The binder covers a patch of alcohol dehydrogenase 2 from Bacillota where two target strands lie among several loops and short stretches of helix. The surface mixes hydrophobic side chains with polar and charged groups, and an 80-residue minibinder lays its four-stranded sheet against it. All structures and binding changes described here are predicted by a computational model, and none is measured.

Target sequence: MECKKAFISTGKFSTKNGTVEKVTKILEDVGVDYVVYNEAKPNLTVKNVEDGLKILKKENCDIVISIGGGSPQDCGKAIAVLATNGGKINDYEGINKTSKKSLPIVAIATTAGTSAEVTINYVITDEERHVKMIMVDNNALATMTVNDPELMISMPPALTAATGMDALTHAV

Starting binder: LPPWERRLIRAGRADARRELSKLAPVASIELINRRPFRDEDGRIHFILVFNVRLENGDVYMYVVVLLPDGEVTYRDHKKQ

Co-folded model of the target and the binder:
């Protein structure tokens, strides 16, 4: 499948500190379109996930790029899962509740470092029930991970691996 | 790893062995994920995920959440 547009799950800090711009510049250089969702906030909620999913669907994104710490990574996992599995995120609380792989995920770790970019778990707050839902699902594993200091080297092959496209060879 | 994290991993592994040995003798326990998260009060929780192989050939995914003092606040498992 050819990737047409990336959905970027991130927060306001990565947007303001220039990290997102580094990523979007690389996407522009290799001809990959994108939309930025920078509303993944601490204590990520079901509404945050639903709002991001609406944008992903409206923009017809077929790859997820997650940039930042735990909340942006959790948001990316949840949206990527819902994009292929449907329903509501609450349906996936627990262990391996999905039936299909998520959309491809490229997880970009910041220099601050978290383990969320390499895990199969994610945490979403259900404000209606006043609980943190824990999801653990092999289908939510990132396709590739990239460290922020190595974006120029690692991100083009990560995009190729996630999309199955060799179009990125022209950007090198 | 910091000593406190090694202690929590040992506690989680012991919890997995205790719970799943009720089904059959445990052959091995492999840690496959570890991750902290903060609740809305800012308190740190640790998610540990293990693959647990039983001597009868069954494989389970085991999930445990611990507080820094080792208290288990969540556990679940599912046969793979």
């Amino acid at each position: 499948m050819e990737c047409k547009k990336a959905f970027i799950s991130t927060g306001k800090f990565s947007t303001k500190n220039g990290t997102v711009e580094k990523v979007t510049k690389i996407l522009e250089d290799v001809g990959v379109d994108y939309v930025v969702y920078n509303e993944a906030k601490p204590n990520l909620t079901v509404k945050n996930v639903e709002d991001g999913l609406k944008i992903l669907k409206k923009e017809n994104c077929d790859i997820v790029i997650s940039i930042g710490g735990g909340s942006p990574q959790d948001c990316g996992k949840a949206i990527a899962v819902l994009a292929t599995n449907g329903g509501k995120i609450n349906d996936y609380e627990g262990i391996n509740k999905t039936s299909k792989k998520s959309l491809p995920i490229v997880a970009i770790a910041t220099t601050a470092g978290t383990s969320a970019e390499v895990t199969i778990n994610y945490v979403i707050t259900d404000e209606e029930r006043h609980v943190k839902m824990i999801m653990v699902d092999n289908n939510a594993l990132a396709t590739m991970t990239v460290n922020d200091p190595e974006l120029m080297i690692s991100m083009p092959p990560a995009l190729t691996a996630a999309t199955g496209m060799d179009a990125l060879t022209h950007a090198v | 790893l910091p000593p406190w994290e090694r202690r929590l991993i040992r506690a989680g592994r012991a919890d997995a062995r205790r719970e799943l040995s009720k089904l059959a003798p445990v052959a091995s326990i492999e840690l496959i994920n570890r991750r902290p998260f903060r609740d809305e009060d800012g308190r740190i929780h640790f998610i540990l995920v293990f693959n647990v192989r039983l001597e009868n050939g069954d494989v389970y995914m085991y999930v445990v959440v611990l507080l820094p003092d080792g208290e288990v606040t969540y556990r679940d498992h599912k046969k793979q």

Each trial alters the template, meaning the best design so far, and is compared with it. Edits always refer to the binder.

## Trial 1: M61H

Per the model, M61H probably impairs recognition of the target. Met61, on the binder's third strand, packs against target Ile95 and Ile120, whereas histidine only grazes these residues and nearby Asn96 and Asn138. A flexible, nonpolar chain seems to fit the two isoleucines better than a rigid, polar ring. The template keeps Met61.

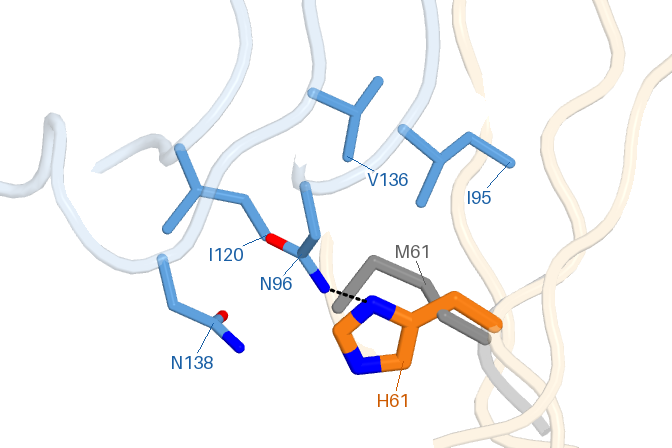
M61H beside target Ile95, Asn96, Ile120 and Asn138, with the old side chain gray, the new one orange and target residues blue. Only one of the repeated predictions is pictured each time, with dashes for its possible hydrogen bonds; the description keeps to bonds found in a majority of the models.

## Trial 2: K78P

K78P makes predicted binding much weaker. Lys78, on the fourth strand, packs against target Ile95 and hydrogen-bonds to the backbone of Ile95 and Asn96. With proline, the model cannot place the binder reliably. Proline has no hydrogen to donate and fits poorly in strands, so it may cost both the contacts and the local structure. Lys78 stays.

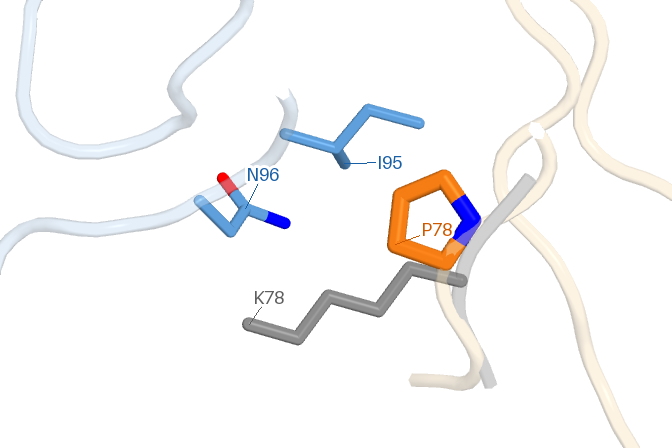
K78P near target Ile95 and Asn96, with the variant laid onto the earlier design's pose.

## Trial 3: N33D+R34Y+Y74W

N33D+R34Y+Y74W appears in the model to improve binding. On the first strand, Asp33 keeps the asparagine's packing on target Thr119 and its hydrogen bonds to the Ile120 backbone and to Asn121. It adds a bond to the Asn121 backbone, a natural partner for a carboxylate. Tyr34, like the arginine before it, only brushes target Ser115 and Thr119, and Trp74 takes over the tyrosine's packing on target Ile134.

Binder Arg35 also no longer lies close to the like charge of target Lys77. The extra hydrogen bond is a plausible contributor, but the gain cannot be assigned to one edit. All three enter the template.

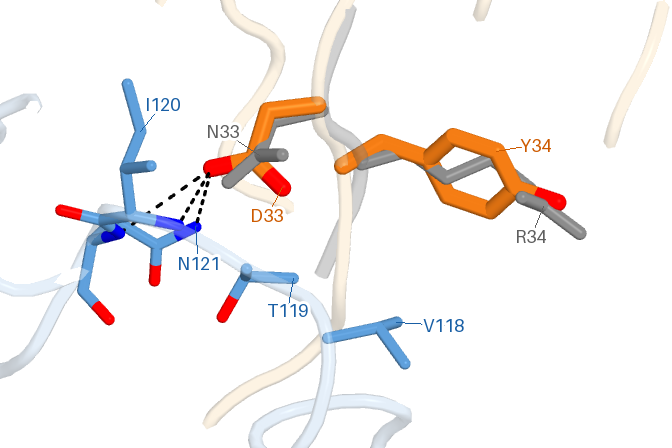
N33D and R34Y beside target Val118, Thr119, Ile120 and Asn121.

## Trial 4: R35I+D76I+Q80H

Per the model, R35I+D76I+Q80H probably impairs recognition severely. In the template, first-strand Arg35 forms a salt bridge with target Asp74, hydrogen-bonds to Asn121 and packs on Ala116 and Thr119. Binder Asp76 rests on target Ile95, and the terminal Gln80 hydrogen-bonds to target Asn96.

The variant has no dependable pose, so its contacts cannot be read. Isoleucine can make neither of the arginine's polar interactions, which makes R35I a suspect, though not an isolated cause. The template is unchanged.

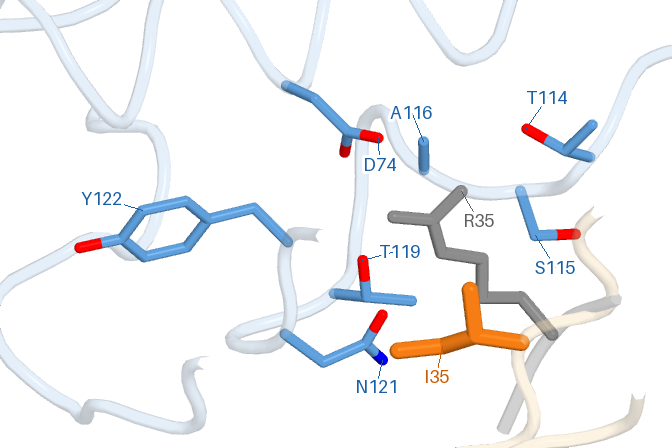
R35I near target Asp74, Ala116, Thr119 and Asn121, with the variant laid onto the earlier design's pose.

## Trial 5: Y34F+P36Y+Q80N

Y34F+P36Y+Q80N makes predicted binding essentially no different. Phe34 remains at the rim of the interface, and Tyr36 packs on target Thr114, which proline only skimmed. The shorter Asn80 loses the hydrogen bond to target Asn96. Binder Arg35 gains packing on target Asn121 but again approaches Lys77. These changes may cancel, or each may matter little. None is kept.

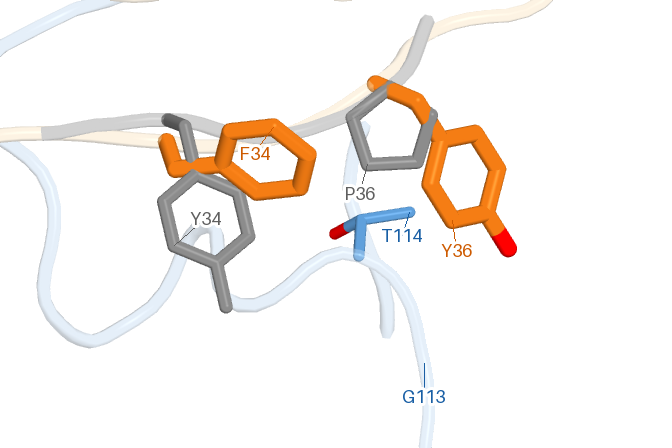
Y34F and P36Y beside target Gly113 and Thr114.

## Trial 6: R35M+I47V+H77Y

R35M+I47V+H77Y appears to impair modelled binding greatly. Met35 packs on target Ala116 and Asn121, but loses the salt bridge to Asp74 and the hydrogen bond to Asn121. On the second strand, Val47 keeps the isoleucine's contact with target Asn121 and adds Ile134, which binder Phe37 now also reaches. Tyr77, like histidine, hardly meets target Ile95.

Again a set of edits that removes Arg35 fares badly, suggesting that added packing cannot replace its polar contacts. The template stands.

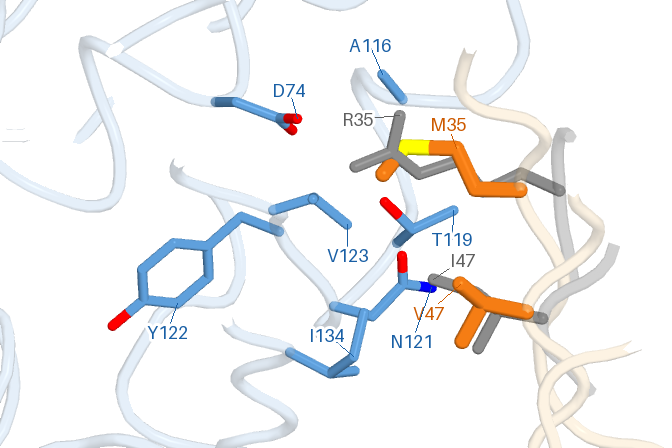
R35M and I47V among target Asp74, Ala116, Asn121 and Ile134.

## Trial 7: V63A

Per the model, V63A probably enhances recognition of the target. Val63, on the third strand, packs against target Ile95 and Val136, while alanine touches them only lightly. Binder Arg35 gains packing on target Ser115. Less contact at the edited site does not itself explain a gain, but the branched valine may be a little large, and trimming it may let the sheet settle. Ala63 joins the template.

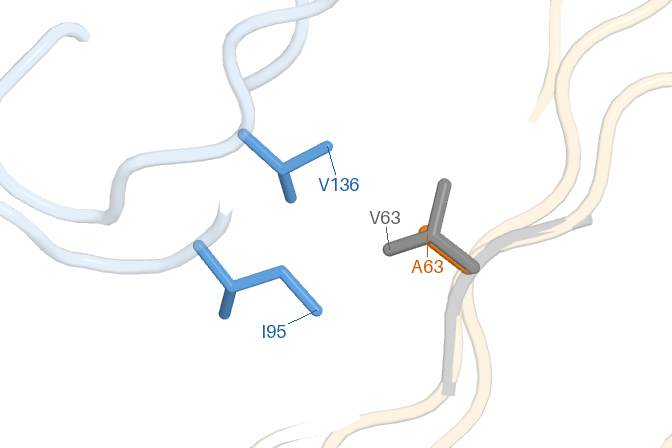
V63A beside target Ile95 and Val136, with the old binder laid onto the new pose.

## Trial 8: A63K

A63K makes predicted binding far weaker. Alanine sits lightly against target Ile95 and Val136, and with lysine the model finds no convincing arrangement of the complex. A long, charged chain is probably hard to accommodate against these hydrophobic residues. The order of alanine, then valine, then lysine suggests a tight, nonpolar space. Ala63 remains.

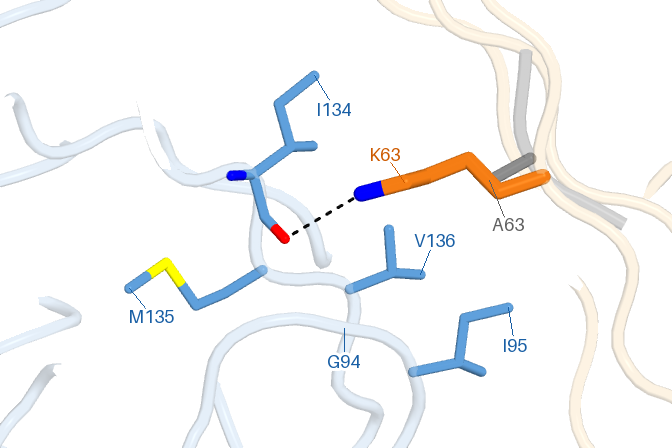
A63K near target Gly94, Ile95, Ile134, Met135 and Val136.

## Trial 9: R6E

R6E appears to have no real effect on computed binding. Position 6 lies in the binder's helix, where neither arginine nor glutamate makes a lasting contact with the target, which probably explains why reversing the charge is tolerated. The hydrogen bond from binder Gln80 to target Asn96, absent in the current template, returns without evident benefit. The edit is not adopted.

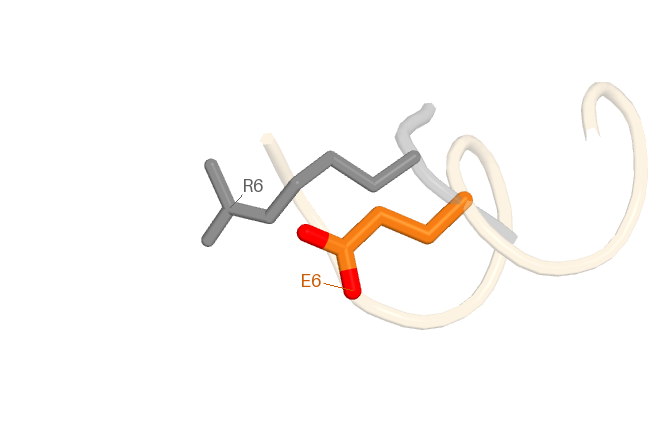
R6E, with no target residue close enough to be drawn.

## Trial 10: Y34Q+E40R+D76S

Per the model, Y34Q+E40R+D76S probably leaves recognition intact. Gln34 just brushes target Thr119. In a binder loop, Glu40 skims target Asn43 and Lys132, and arginine skims only Asn43. Ser76 packs on target Ile95 as aspartate did, and the bond from binder Gln80 to target Asn96 appears again. Positions 34 and 40 seem peripheral, and position 76 seems not to need its charge. The template is retained.

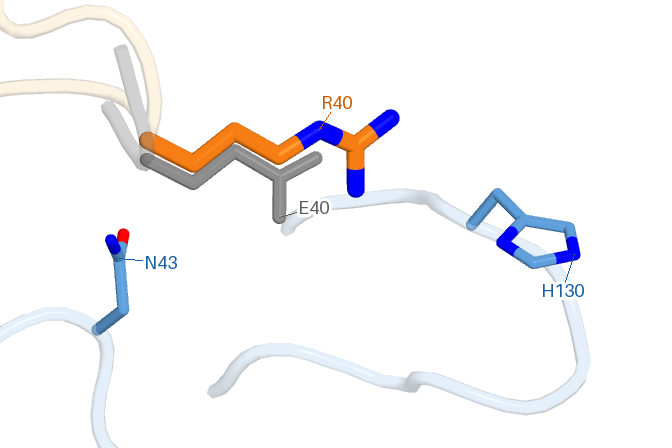
E40R beside target Asn43 and His130.

## Trial 11: R35L

R35L makes predicted binding much weaker. Leucine still packs on target Ser115 and Ala116, but gives up the salt bridge to Asp74, the hydrogen bond to Asn121 and the contact with Thr119. The returning bond between binder Gln80 and target Asn96 does not compensate.

This edit isolates position 35, and its result suggests that losing arginine could account for the outcomes of trials 4 and 6. Arg35 stays.

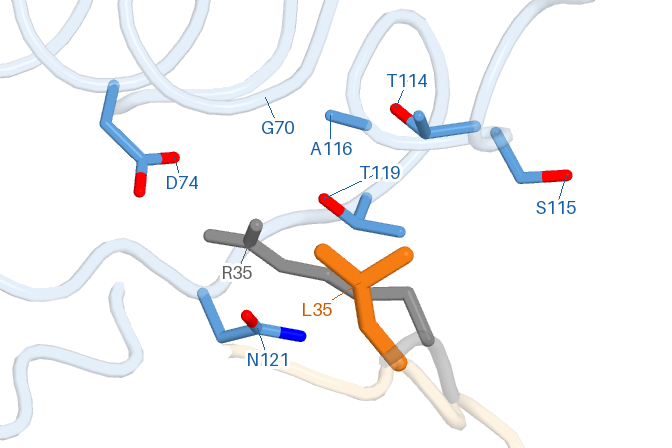
R35L among target Asp74, Ser115, Ala116, Thr119 and Asn121.

## Trial 12: Y34T+M61W+V65W

Y34T+M61W+V65W appears to impair predicted binding. Thr34 makes only glancing contacts. Trp61 keeps target Ile95 but trades Ile120 for the polar Asn96. On the same strand, Trp65 packs on target Val123, Lys132 and Ile134, where valine only grazed Ile134. Binder Arg35 loses its packing on target Ser115.

As in trial 1, a ring at position 61 loses the packing on target Ile120, though either tryptophan could be responsible here. The edits are discarded.

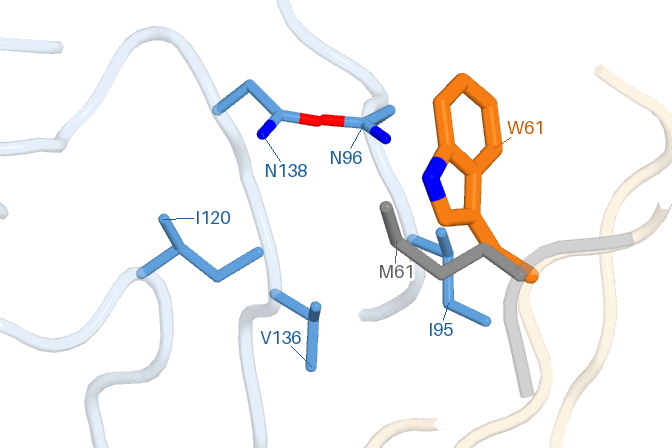
M61W beside target Ile95, Asn96 and Ile120.

## Trial 13: V49W

Per the model, V49W probably impairs recognition sharply. Val49, on the second strand, packs on target Val136. Tryptophan keeps that contact and spreads onto Thr119, Ile120 and Asn121, the segment held by binder Asp33.

Asp33 loses its packing on target Thr119, its hydrogen bond to the Ile120 backbone and one to Asn121, although binder Arg35 gains a bond to the Asn121 backbone. The large ring seems to crowd out a more valuable polar neighbor. Val49 is kept.

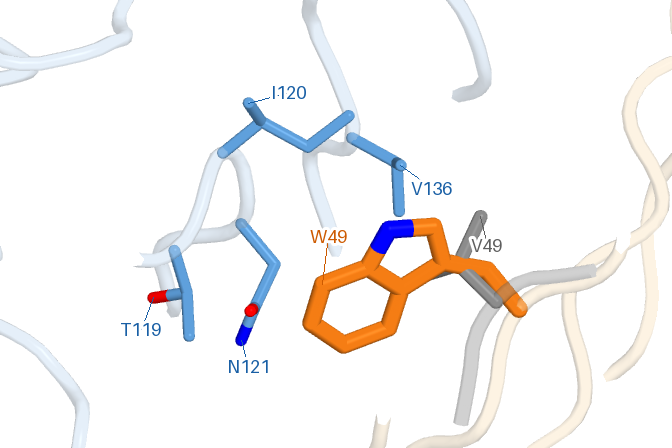
V49W against target Thr119, Ile120, Asn121 and Val136.

## Trial 14: L48A

L48A makes predicted binding stronger. Neither leucine nor alanine at this second-strand position has a steady contact with the target, and binder Arg35 actually loses packing on target Ser115 and Thr119. The contacts do not explain the gain, though an indirect adjustment of the binder's sheet is possible. Ala48 enters the template.

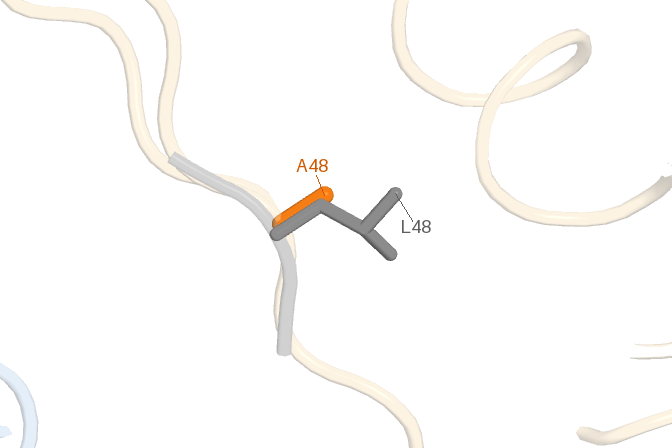
L48A, with no target residue close enough to be drawn.

## Trial 15: R35H

R35H appears in the model to impair binding. Histidine preserves the packing on target Ala116 but loses both the salt bridge to Asp74 and the hydrogen bond to Asn121. It is shorter than arginine and mostly uncharged at neutral pH, so polarity alone seems insufficient here. The template keeps Arg35.

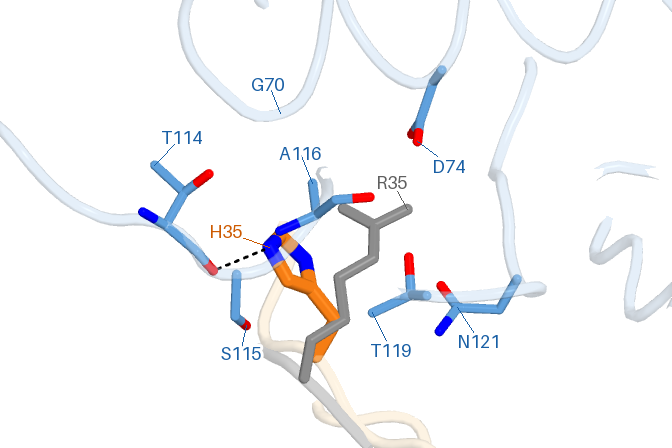
R35H among target Asp74, Ala116, Thr119 and Asn121.

## The resulting design

The best design overall is the template from trial 14, carrying N33D+R34Y+L48A+V63A+Y74W. It is predicted to bind far better than the starting design, and its interface is modelled with confidence.

Final binder: LPPWERRLIRAGRADARRELSKLAPVASIELIDYRPFRDEDGRIHFIAVFNVRLENGDVYMYAVVLLPDGEVTWRDHKKQ

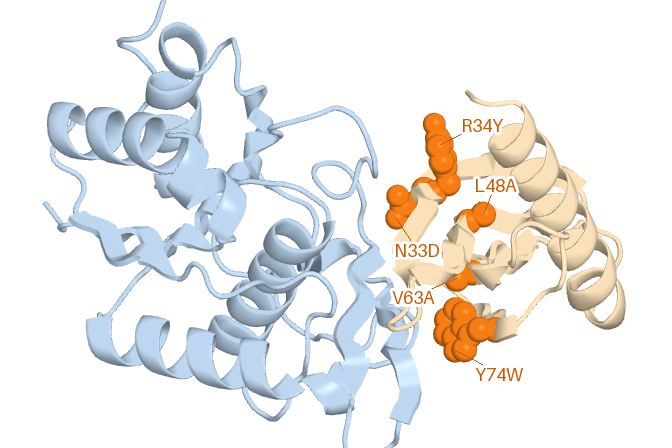
The whole final complex, with the target pale blue, the binder pale orange and side chains that differ from the start as orange spheres.

## What this target wants from a binder

The predictions favor a polar anchor on the binder's first strand. Position 35 calls for arginine, long enough to pair with target Asp74 while hydrogen-bonding to Asn121. Beside it, Asp33 accepts hydrogen bonds from target Ile120 and Asn121, although its advantage over asparagine is not tested alone.

Around this anchor, the predictions favor nonpolar side chains sized to fit: flexible Met61 against target Ile95 and Ile120, small Ala63 against Ile95, and compact Val49 against Val136. Binder Phe37, Val65 and Trp74 cover target Ile134, with Phe37 also reaching Val123 and Lys132, and binder Ile47 rests on target Asn121. Binder Lys78 lies along target Ile95 and bonds to the Asn96 backbone. Alanine is preferred to leucine at binder position 48 for reasons that remain unclear, while positions 6, 34, 36, 40, 76 and 80 appear tolerant.

The changes to avoid, by these predictions, are replacing Arg35, placing a ring at 49 or 61, putting a long charged chain at 63, and introducing proline at 78. Extra packing is unlikely to help when it comes at the expense of the polar anchor.